# Substitutions in a minibinder against a Bosea DUF1902 protein

Our target is a DUF1902 domain-containing protein from Bosea: MRIVKFEVFRDDDAGVWWASSTTDAGIVTEADTIEALRERLKLLVPDFLETEEELRIDMEVHVSDIVQAA

We start from this 85-residue minibinder: SKKEMIVAYLKALLRKFKEKIPDDYYKEIRSSLDNFDESEDLDVDEDGDDLIITFGDGKEFTIKGLRKDMGDKFDKIIKFIKKLQ

Backbone model:
Amino acid sequence: MRIVKFEVFRDDDAGVWWASSTTDAGIVTEADTIEALRERLKLLVPDFLETEEELRIDMEVHVSDIVQAA
Amino acid sequence: SKKEMIVAYLKALLRKFKEKIPDDYYKEIRSSLDNFDESEDLDVDEDGDDLIITFGDGKEFTIKGLRKDMGDKFDKIIKFIKKLQ
């Protein structure tokens, strides 16, 4: 089983989540929600790698918020 | 759709290399991708080390030196994008 790892980031200005692989450079995408991103990666990753083997997609989400106390 | 996939791919690719693209140029390319309609043509090709994005209205953008940043993965990226077209 091949493991493909991603870092996931939020772009608040664009209103999207985007993913970039740390194990397989060049695999990137974005989507409006993390759920849509997961579905897009499931289609994109096997196609990019040109493989039919079983894959595990690991996602590490990086997000920070600044909160102003009232 | 395949065109939604390629647009999302290109947007994310541009974001990954944003620091190497002049800010005004990055915003212009991203705006053109954001406004892209699936009824329009979108072409992606290479010119040496550069990635060329051409829209159906004739707008053309160049991401210079992407091959130098990606090494051997550049050809795989081009192959993948052309497969989606």
């Amino acid at each position: 089983m091949r493991i493909v790892k991603f870092e996931v980031f939020r772009d608040d200005d664009a209103g999207v989540w985007w993913a970039s692989s740390t194990t397989d450079a060049g695999i990137v995408t974005e989507a409006d929600t993390i759920e849509a991103l997961r579905e897009r990666l499931k289609l994109l990753v096997p196609d990019f790698l040109e493989t039919e083997e079983e894959l595990r997609i690991d996602m590490e989400v990086h997000v920070s918020d600044i909160v102003q106390a009232a | 759709s395949k065109k939604e996939m390629i647009v999302a791919y290109l947007k994310a690719l541009l974001r990954k290399f944003k620091e190497k693209i002049p800010d005004d140029y990055y915003k212009e390319i991203r705006s053109s991708l954001d406004n892209f309609d699936e009824s329009e043509d979108l072409d992606v090709d290479e010119d040496g080390d550069d990635l060329i994005i051409t829209f159906g209205d004739g707008k053309e953008f160049t991401i210079k030196g992407l091959r130098k940043d990606m090494g051997d993965k550049f050809d795989k990226i081009i192959k993948f994008i052309k497969k989606l077209q």

Every structure and outcome here is a computed prediction, with no binding experiment behind it.

## Glu4Arg/Ala8Gly/Lys11Leu/Arg15Met

With Glu4Arg/Ala8Gly/Lys11Leu/Arg15Met, all in binder helix 1, predicted affinity decreases sharply. In the parent, our starting design, Arg15 forms salt bridges with the target's Asp11 and Glu30, and Lys11 also touches that glutamate. The mutant has no reliable placement, so we can only suspect the lost charges or a glycine-weakened helix.

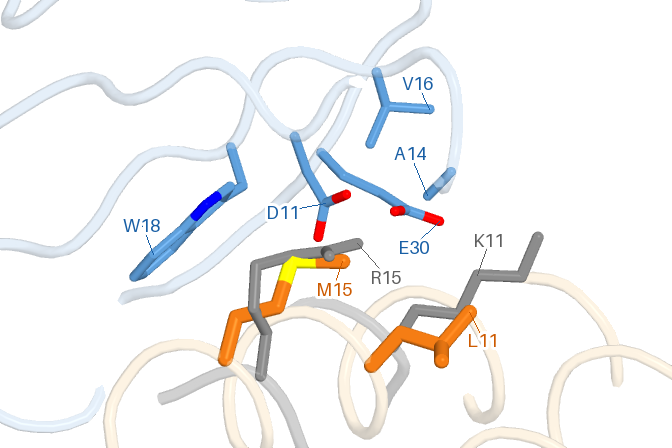
Arg15Met and Lys11Leu, with old side chains gray, new ones orange, and target Asp11, Trp18 and Glu30 blue. Only one of the repeated predictions is pictured each time, with dashes for its possible hydrogen bonds; a bond that most other predictions lack is treated as absent in the text.

## Tyr9Phe/Ile78Tyr

Tyr9Phe/Ile78Tyr is predicted to bind better and becomes the parent. Binder position 9 gives up a hydrogen bond to the backbone of target Gly26, but still rests against the target's Val28 and Phe48. That greasy patch may prefer a ring without a hydroxyl. Position 78, in helix 4, has no lasting target contact, though it could contribute indirectly.

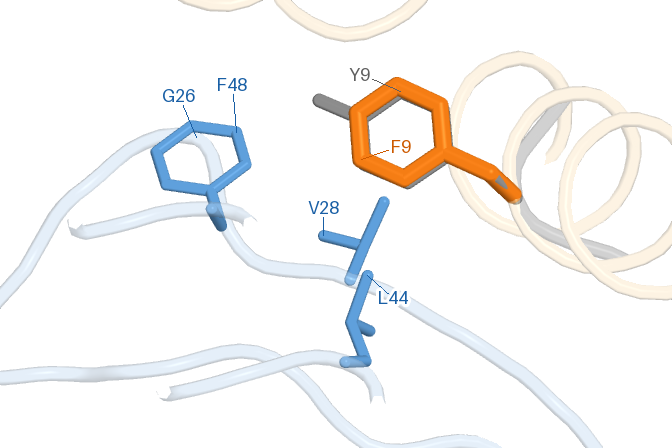
Tyr9Phe beside target Gly26, Val28 and Phe48.

## Glu60Lys/Met70Tyr/Phe80Tyr

With Glu60Lys/Met70Tyr/Phe80Tyr, the modelled interface improves, and we carry all three forward. Binder Tyr70 reaches from helix 3 to target Gly26, a contact methionine lacks. Tyr80 keeps phenylalanine's place against target Leu44, Asp47 and Phe48, while position 60 stays off the interface. Either tyrosine might help, but we cannot separate the substitutions.

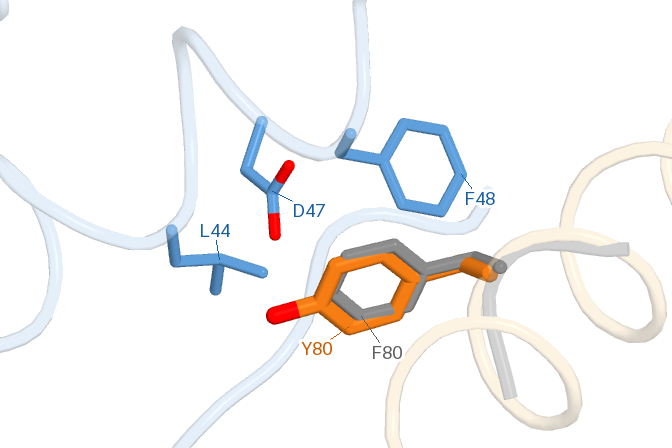
Phe80Tyr with target Leu44, Asp47 and Phe48.

## Ala8Lys/Ile77Lys

Ala8Lys/Ile77Lys is predicted to bind far worse. The parent's Ala8 lies against target Arg40, and its Ile77 against target Gly26; the mutant yields no trustworthy complex. Plausibly, one lysine is repelled by the arginine, while the other brings charge into a site suited to hydrophobic packing.

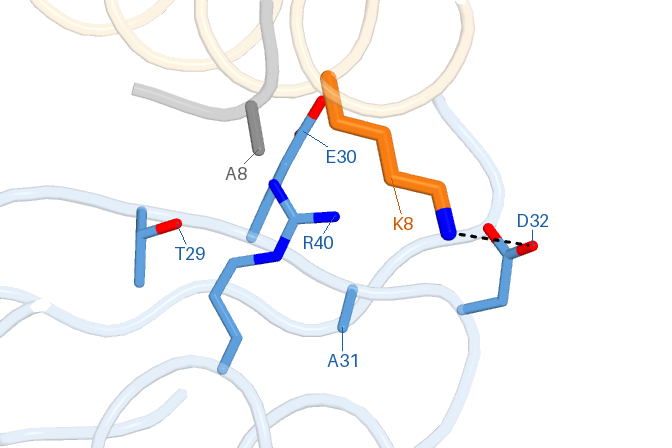
Ala8Lys near target Glu30 and Arg40.

## Phe9Tyr/Lys16Met/Lys76Glu/Tyr80Ile

Next comes Phe9Tyr/Lys16Met/Lys76Glu/Tyr80Ile, and the modelled interface deteriorates badly. Binder Tyr9 regains its hydrogen bond to target Gly26, but Met16 loses lysine's bond to target Ser20. In helix 4, Glu76 lets go of target Phe48, and Ile80 no longer covers target Leu44 and Asp47. The damage may well be cumulative.

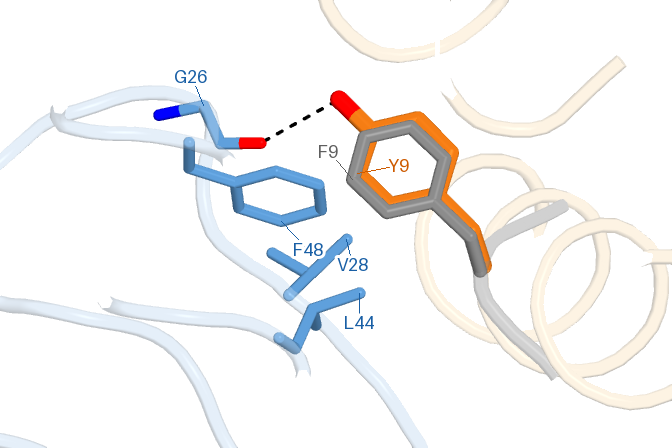
Phe9Tyr among target Gly26, Val28, Leu44 and Phe48.

## Leu42Ile/Glu46Lys/Phe61Tyr

For Leu42Ile/Glu46Lys/Phe61Tyr, predicted affinity decreases. These positions lie in the binder's strands and make no sustained target contact, before or after. Target Glu30 swaps its salt bridge with binder Lys11 for one with Arg15, but the contacts do not really explain the result.

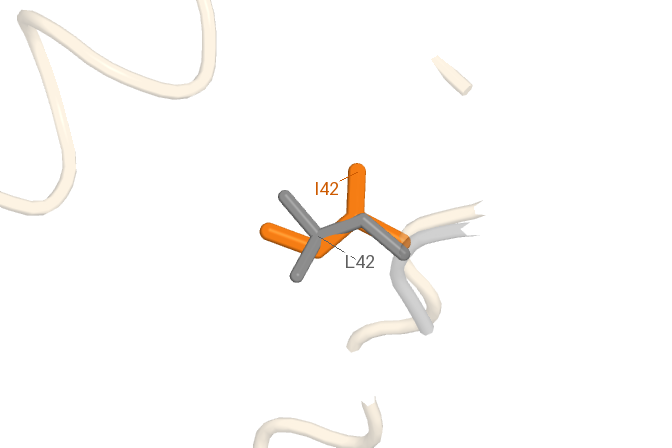
Leu42Ile, with no target residue near enough to show.

## Met5Leu/Leu84Ile

The Met5Leu/Leu84Ile mutant is predicted to bind worse. The parent's Met5 stretches across target Arg40, Leu43 and Leu44, whereas leucine reaches only the arginine. Binder position 84 just grazes target Asp47 either way, so losing methionine's long, flexible reach seems the likelier cause.

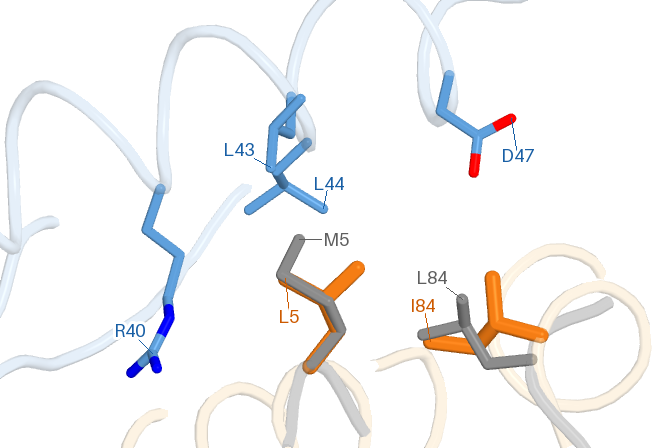
Met5Leu and Leu84Ile with target Arg40, Leu43, Leu44 and Asp47.

## Lys20Tyr/Phe61Tyr/Asp69Phe/Lys73Ala

Lys20Tyr/Phe61Tyr/Asp69Phe/Lys73Ala increases predicted affinity, giving us a new parent. Of these binder positions, only 73 consistently touches the target, meeting its Ala25 as either lysine or alanine. A small side chain may sit more comfortably against that loop, or the aromatics may steady the binder, but the contacts leave the gain unexplained.

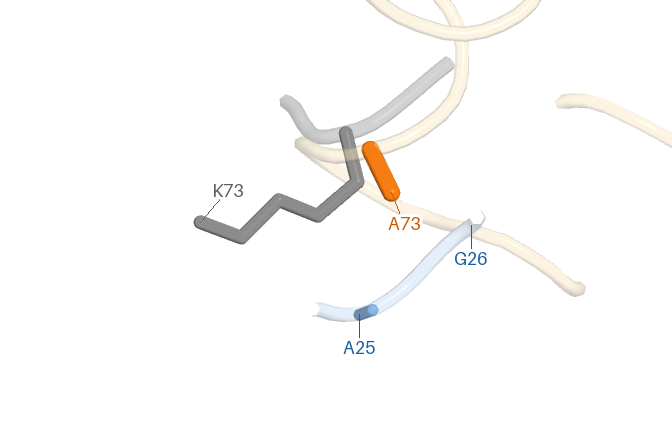
Lys73Ala next to target Ala25 and Gly26.

## Ile77Ala/Lys79Arg

With Ile77Ala/Lys79Arg, the modelled interface deteriorates. The parent's Ile77 nestles against target Gly26 and Phe48, which alanine hardly reaches. Binder Arg79 retains the salt bridge to target Glu50 and adds a hydrogen bond to the target's Phe48 backbone. The lost packing probably outweighs that addition.

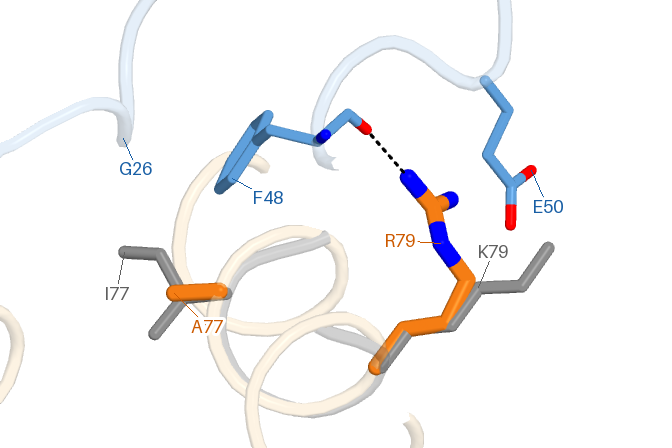
Lys79Arg and Ile77Ala with target Gly26, Phe48 and Glu50.

## Lys11Arg/Ala12Leu

Lys11Arg/Ala12Leu brings a large decrease in predicted affinity. In the parent, Lys11 pairs with target Glu30, and Ala12 fits against Val28 and Thr29 on a target strand. We have no dependable mutant complex to inspect, but leucine may simply be too big for alanine's space.

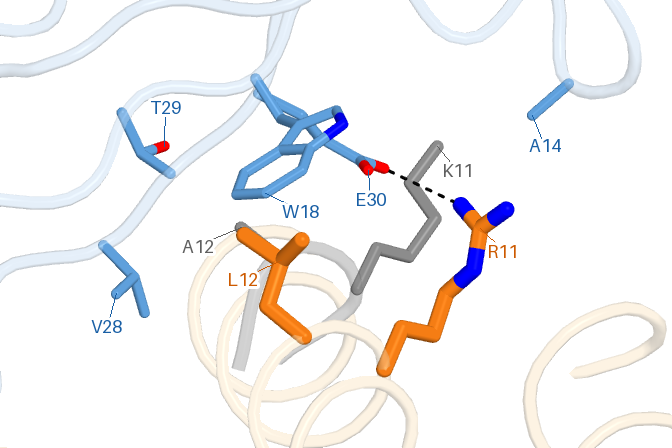
Ala12Leu and Lys11Arg near target Val28, Thr29 and Glu30.

## Arg30Gln/Ile77Lys

Arg30Gln/Ile77Lys is predicted to bind much worse. Binder position 30, in helix 2, loses its salt bridge to target Glu30. Binder Lys77 hydrogen-bonds to the backbone of target Gly26 but abandons isoleucine's contact with target Phe48. Together with the earlier lysine and alanine mutants, this suggests that position 77 needs hydrophobic bulk.

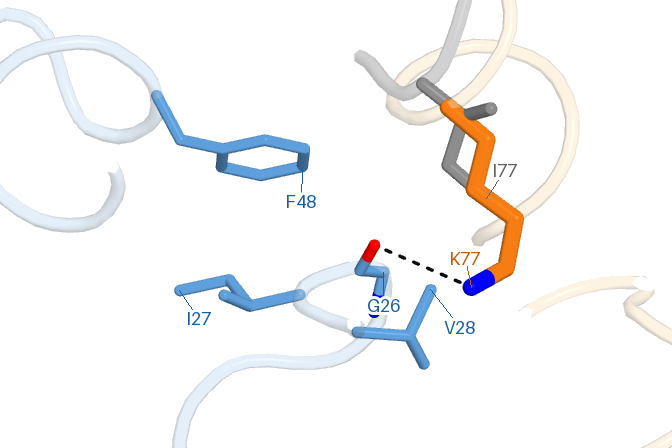
Ile77Lys beside target Gly26, Val28 and Phe48.

## Ala8Tyr/Phe9Tyr

When we introduce Ala8Tyr/Phe9Tyr, predicted affinity decreases. Binder Tyr8 still meets target Arg40, while Tyr9 recovers the hydrogen bond to target Gly26 and loses target Phe48. Once again the design with Phe9 comes out ahead, although the added bulk at position 8 could also matter.

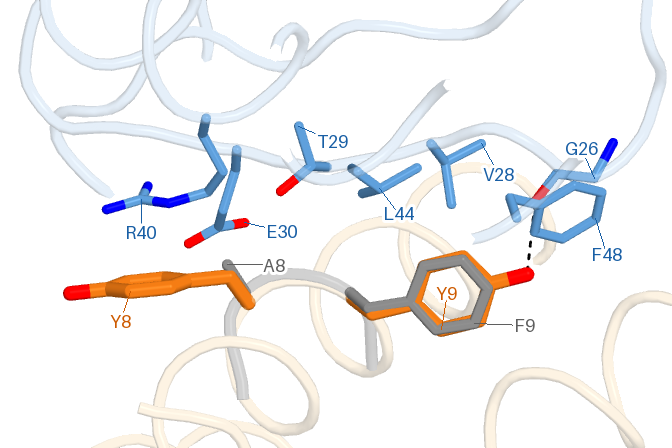
Phe9Tyr and Ala8Tyr with target Gly26, Val28, Arg40 and Phe48.

## Leu13Arg/Lys76Arg

In Leu13Arg/Lys76Arg, the modelled interface deteriorates severely. Both arginines keep the old contacts, with target Val28 and Phe48 respectively. Binder Arg13 even adds a hydrogen bond to target Gly26, and Arg76 a salt bridge to target Glu50. One likely explanation is that stripping water from a charge at leucine's position costs more than these bonds repay.

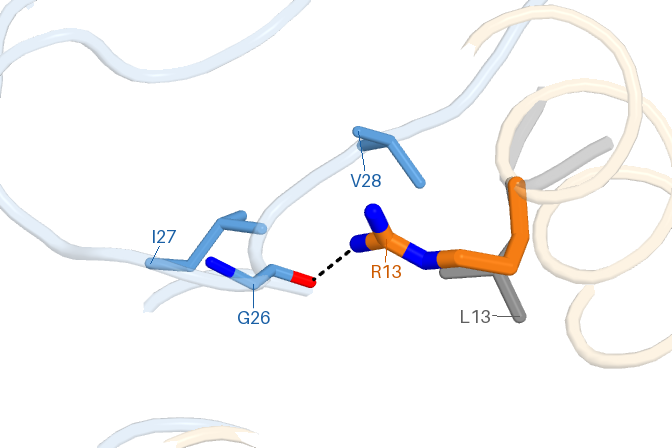
Leu13Arg alongside target Gly26, Ile27 and Val28.

## Lys11Tyr/Lys16Arg

Lys11Tyr/Lys16Arg is predicted to bind worse than the parent. Binder Tyr11 touches target Glu30 but cannot replace lysine's salt bridge, and the bridge from binder Arg30 disappears too. Arg16 stays on target Trp18 while losing the hydrogen bond to target Ser20. Any of these polar losses could contribute.

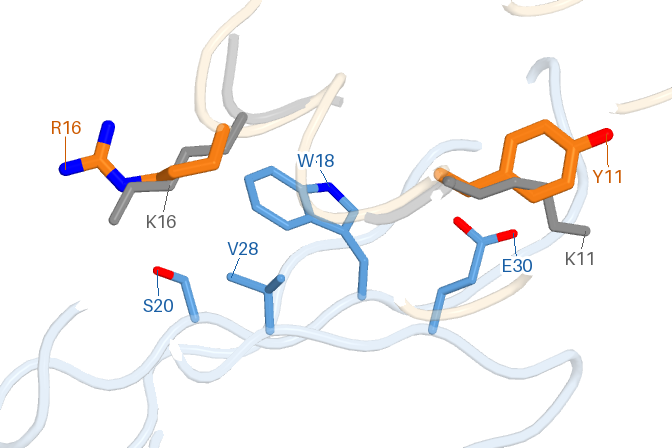
Lys16Arg and Lys11Tyr with target Trp18, Ser20 and Glu30.

## Lys16Arg/Ile77Leu/Tyr80Asp

For Lys16Arg/Ile77Leu/Tyr80Asp, predicted affinity decreases steeply. Binder Arg16 only brushes target Ser20, and Leu77 scarcely meets target Gly26, where the parent makes firm contacts. Asp80 keeps target Phe48 but loses the target's Leu44 and Asp47. Trading a broad ring for a negative charge near an acidic surface is probably costly.

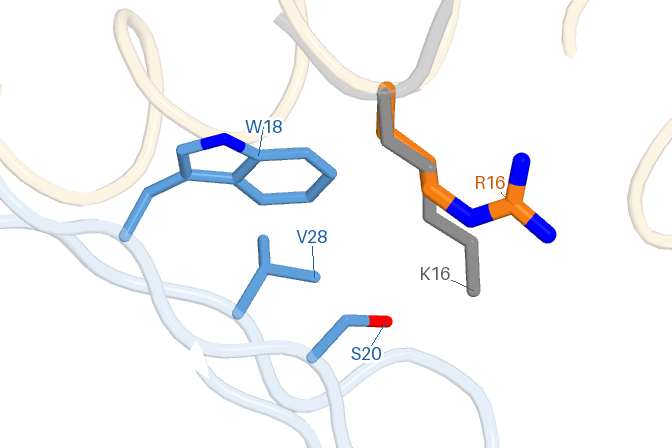
Lys16Arg near target Trp18, Ser20 and Val28.

## Lys16Arg/Ala73Leu/Lys83Phe

With Lys16Arg/Ala73Leu/Lys83Phe, the modelled interface deteriorates. Binder Arg16 again lacks the hydrogen bond to target Ser20, while Leu73 touches target Gly26 as well as Ala25. Phe83 leans on target Asp47, giving up lysine's salt bridges to that residue and target Glu50. Arg16 is a recurring suspect, though never tested alone.

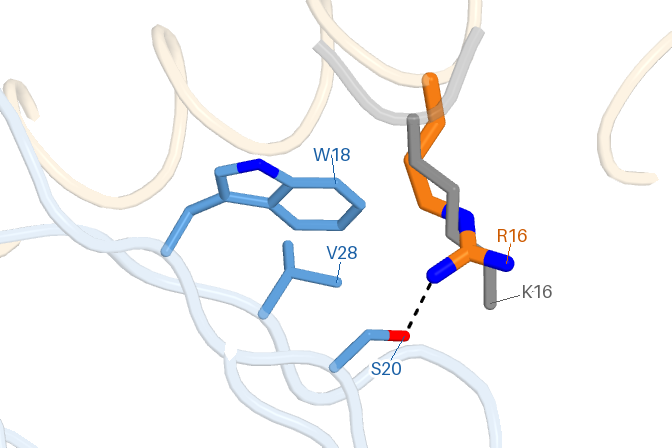
Lys16Arg in this mutant, with target Trp18, Ser20 and Val28.

## Glu4Asp/Lys83Leu

Glu4Asp/Lys83Leu leaves predicted affinity essentially unchanged, so we keep the parent. Binder position 4 merely skims target Arg40 in both forms. Leu83 rests on target Asp47, surrendering lysine's hydrogen bond and its salt bridges to target Asp47 and Glu50. Those bonds appear dispensable, perhaps because water competes for them.

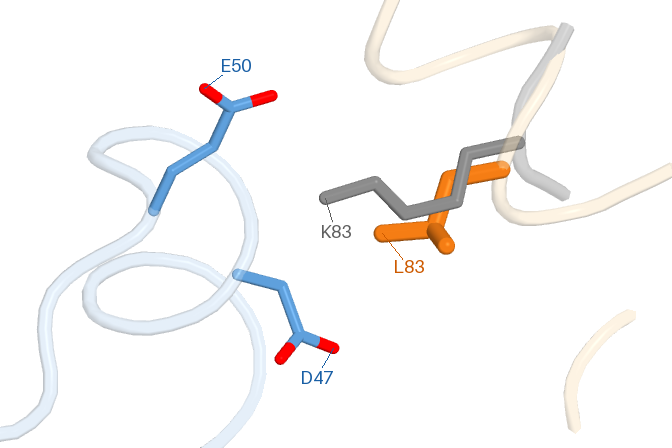
Lys83Leu with target Asp47 and Glu50.

## The final design and what the target wants

The best design combines Tyr9Phe/Ile78Tyr, Glu60Lys/Met70Tyr/Phe80Tyr and Lys20Tyr/Phe61Tyr/Asp69Phe/Lys73Ala. It is predicted to bind far better than the start, through a confidently modelled interface.

Here is its sequence: SKKEMIVAFLKALLRKFKEYIPDDYYKEIRSSLDNFDESEDLDVDEDGDDLIITFGDGKKYTIKGLRKFYGDAFDKIYKYIKKLQ

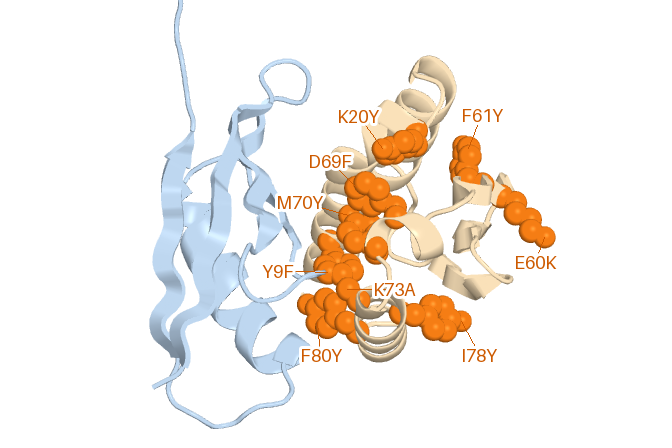
The final complex, with the target pale blue, the binder pale orange, and side chains that differ from the start as orange spheres.

Because substitutions always come in groups here, preferences at single positions are inferences. The predictions favor a hydrophobic center on binder helices 1 and 4: Met5 reaching target Leu43 and Leu44, Phe9 and Leu13 on target Val28, and Ile77 and an aromatic residue at 80 on target Phe48. Alanine seems to suit binder positions 8, 12 and 73.

Around that center, they favor binder Lys11 and Arg30 facing target Glu30, Arg15 facing target Asp11, and Lys16 on target Trp18 and Ser20. Binder Lys79 pairs with target Glu50, while the charge at 83 looks optional.

They argue against charge at binder positions 13, 77 and 80, bulk at 8 and 12, and arginine at 16. In these models, an extra hydrogen bond to target Gly26 does not make up for disturbing the hydrophobic center.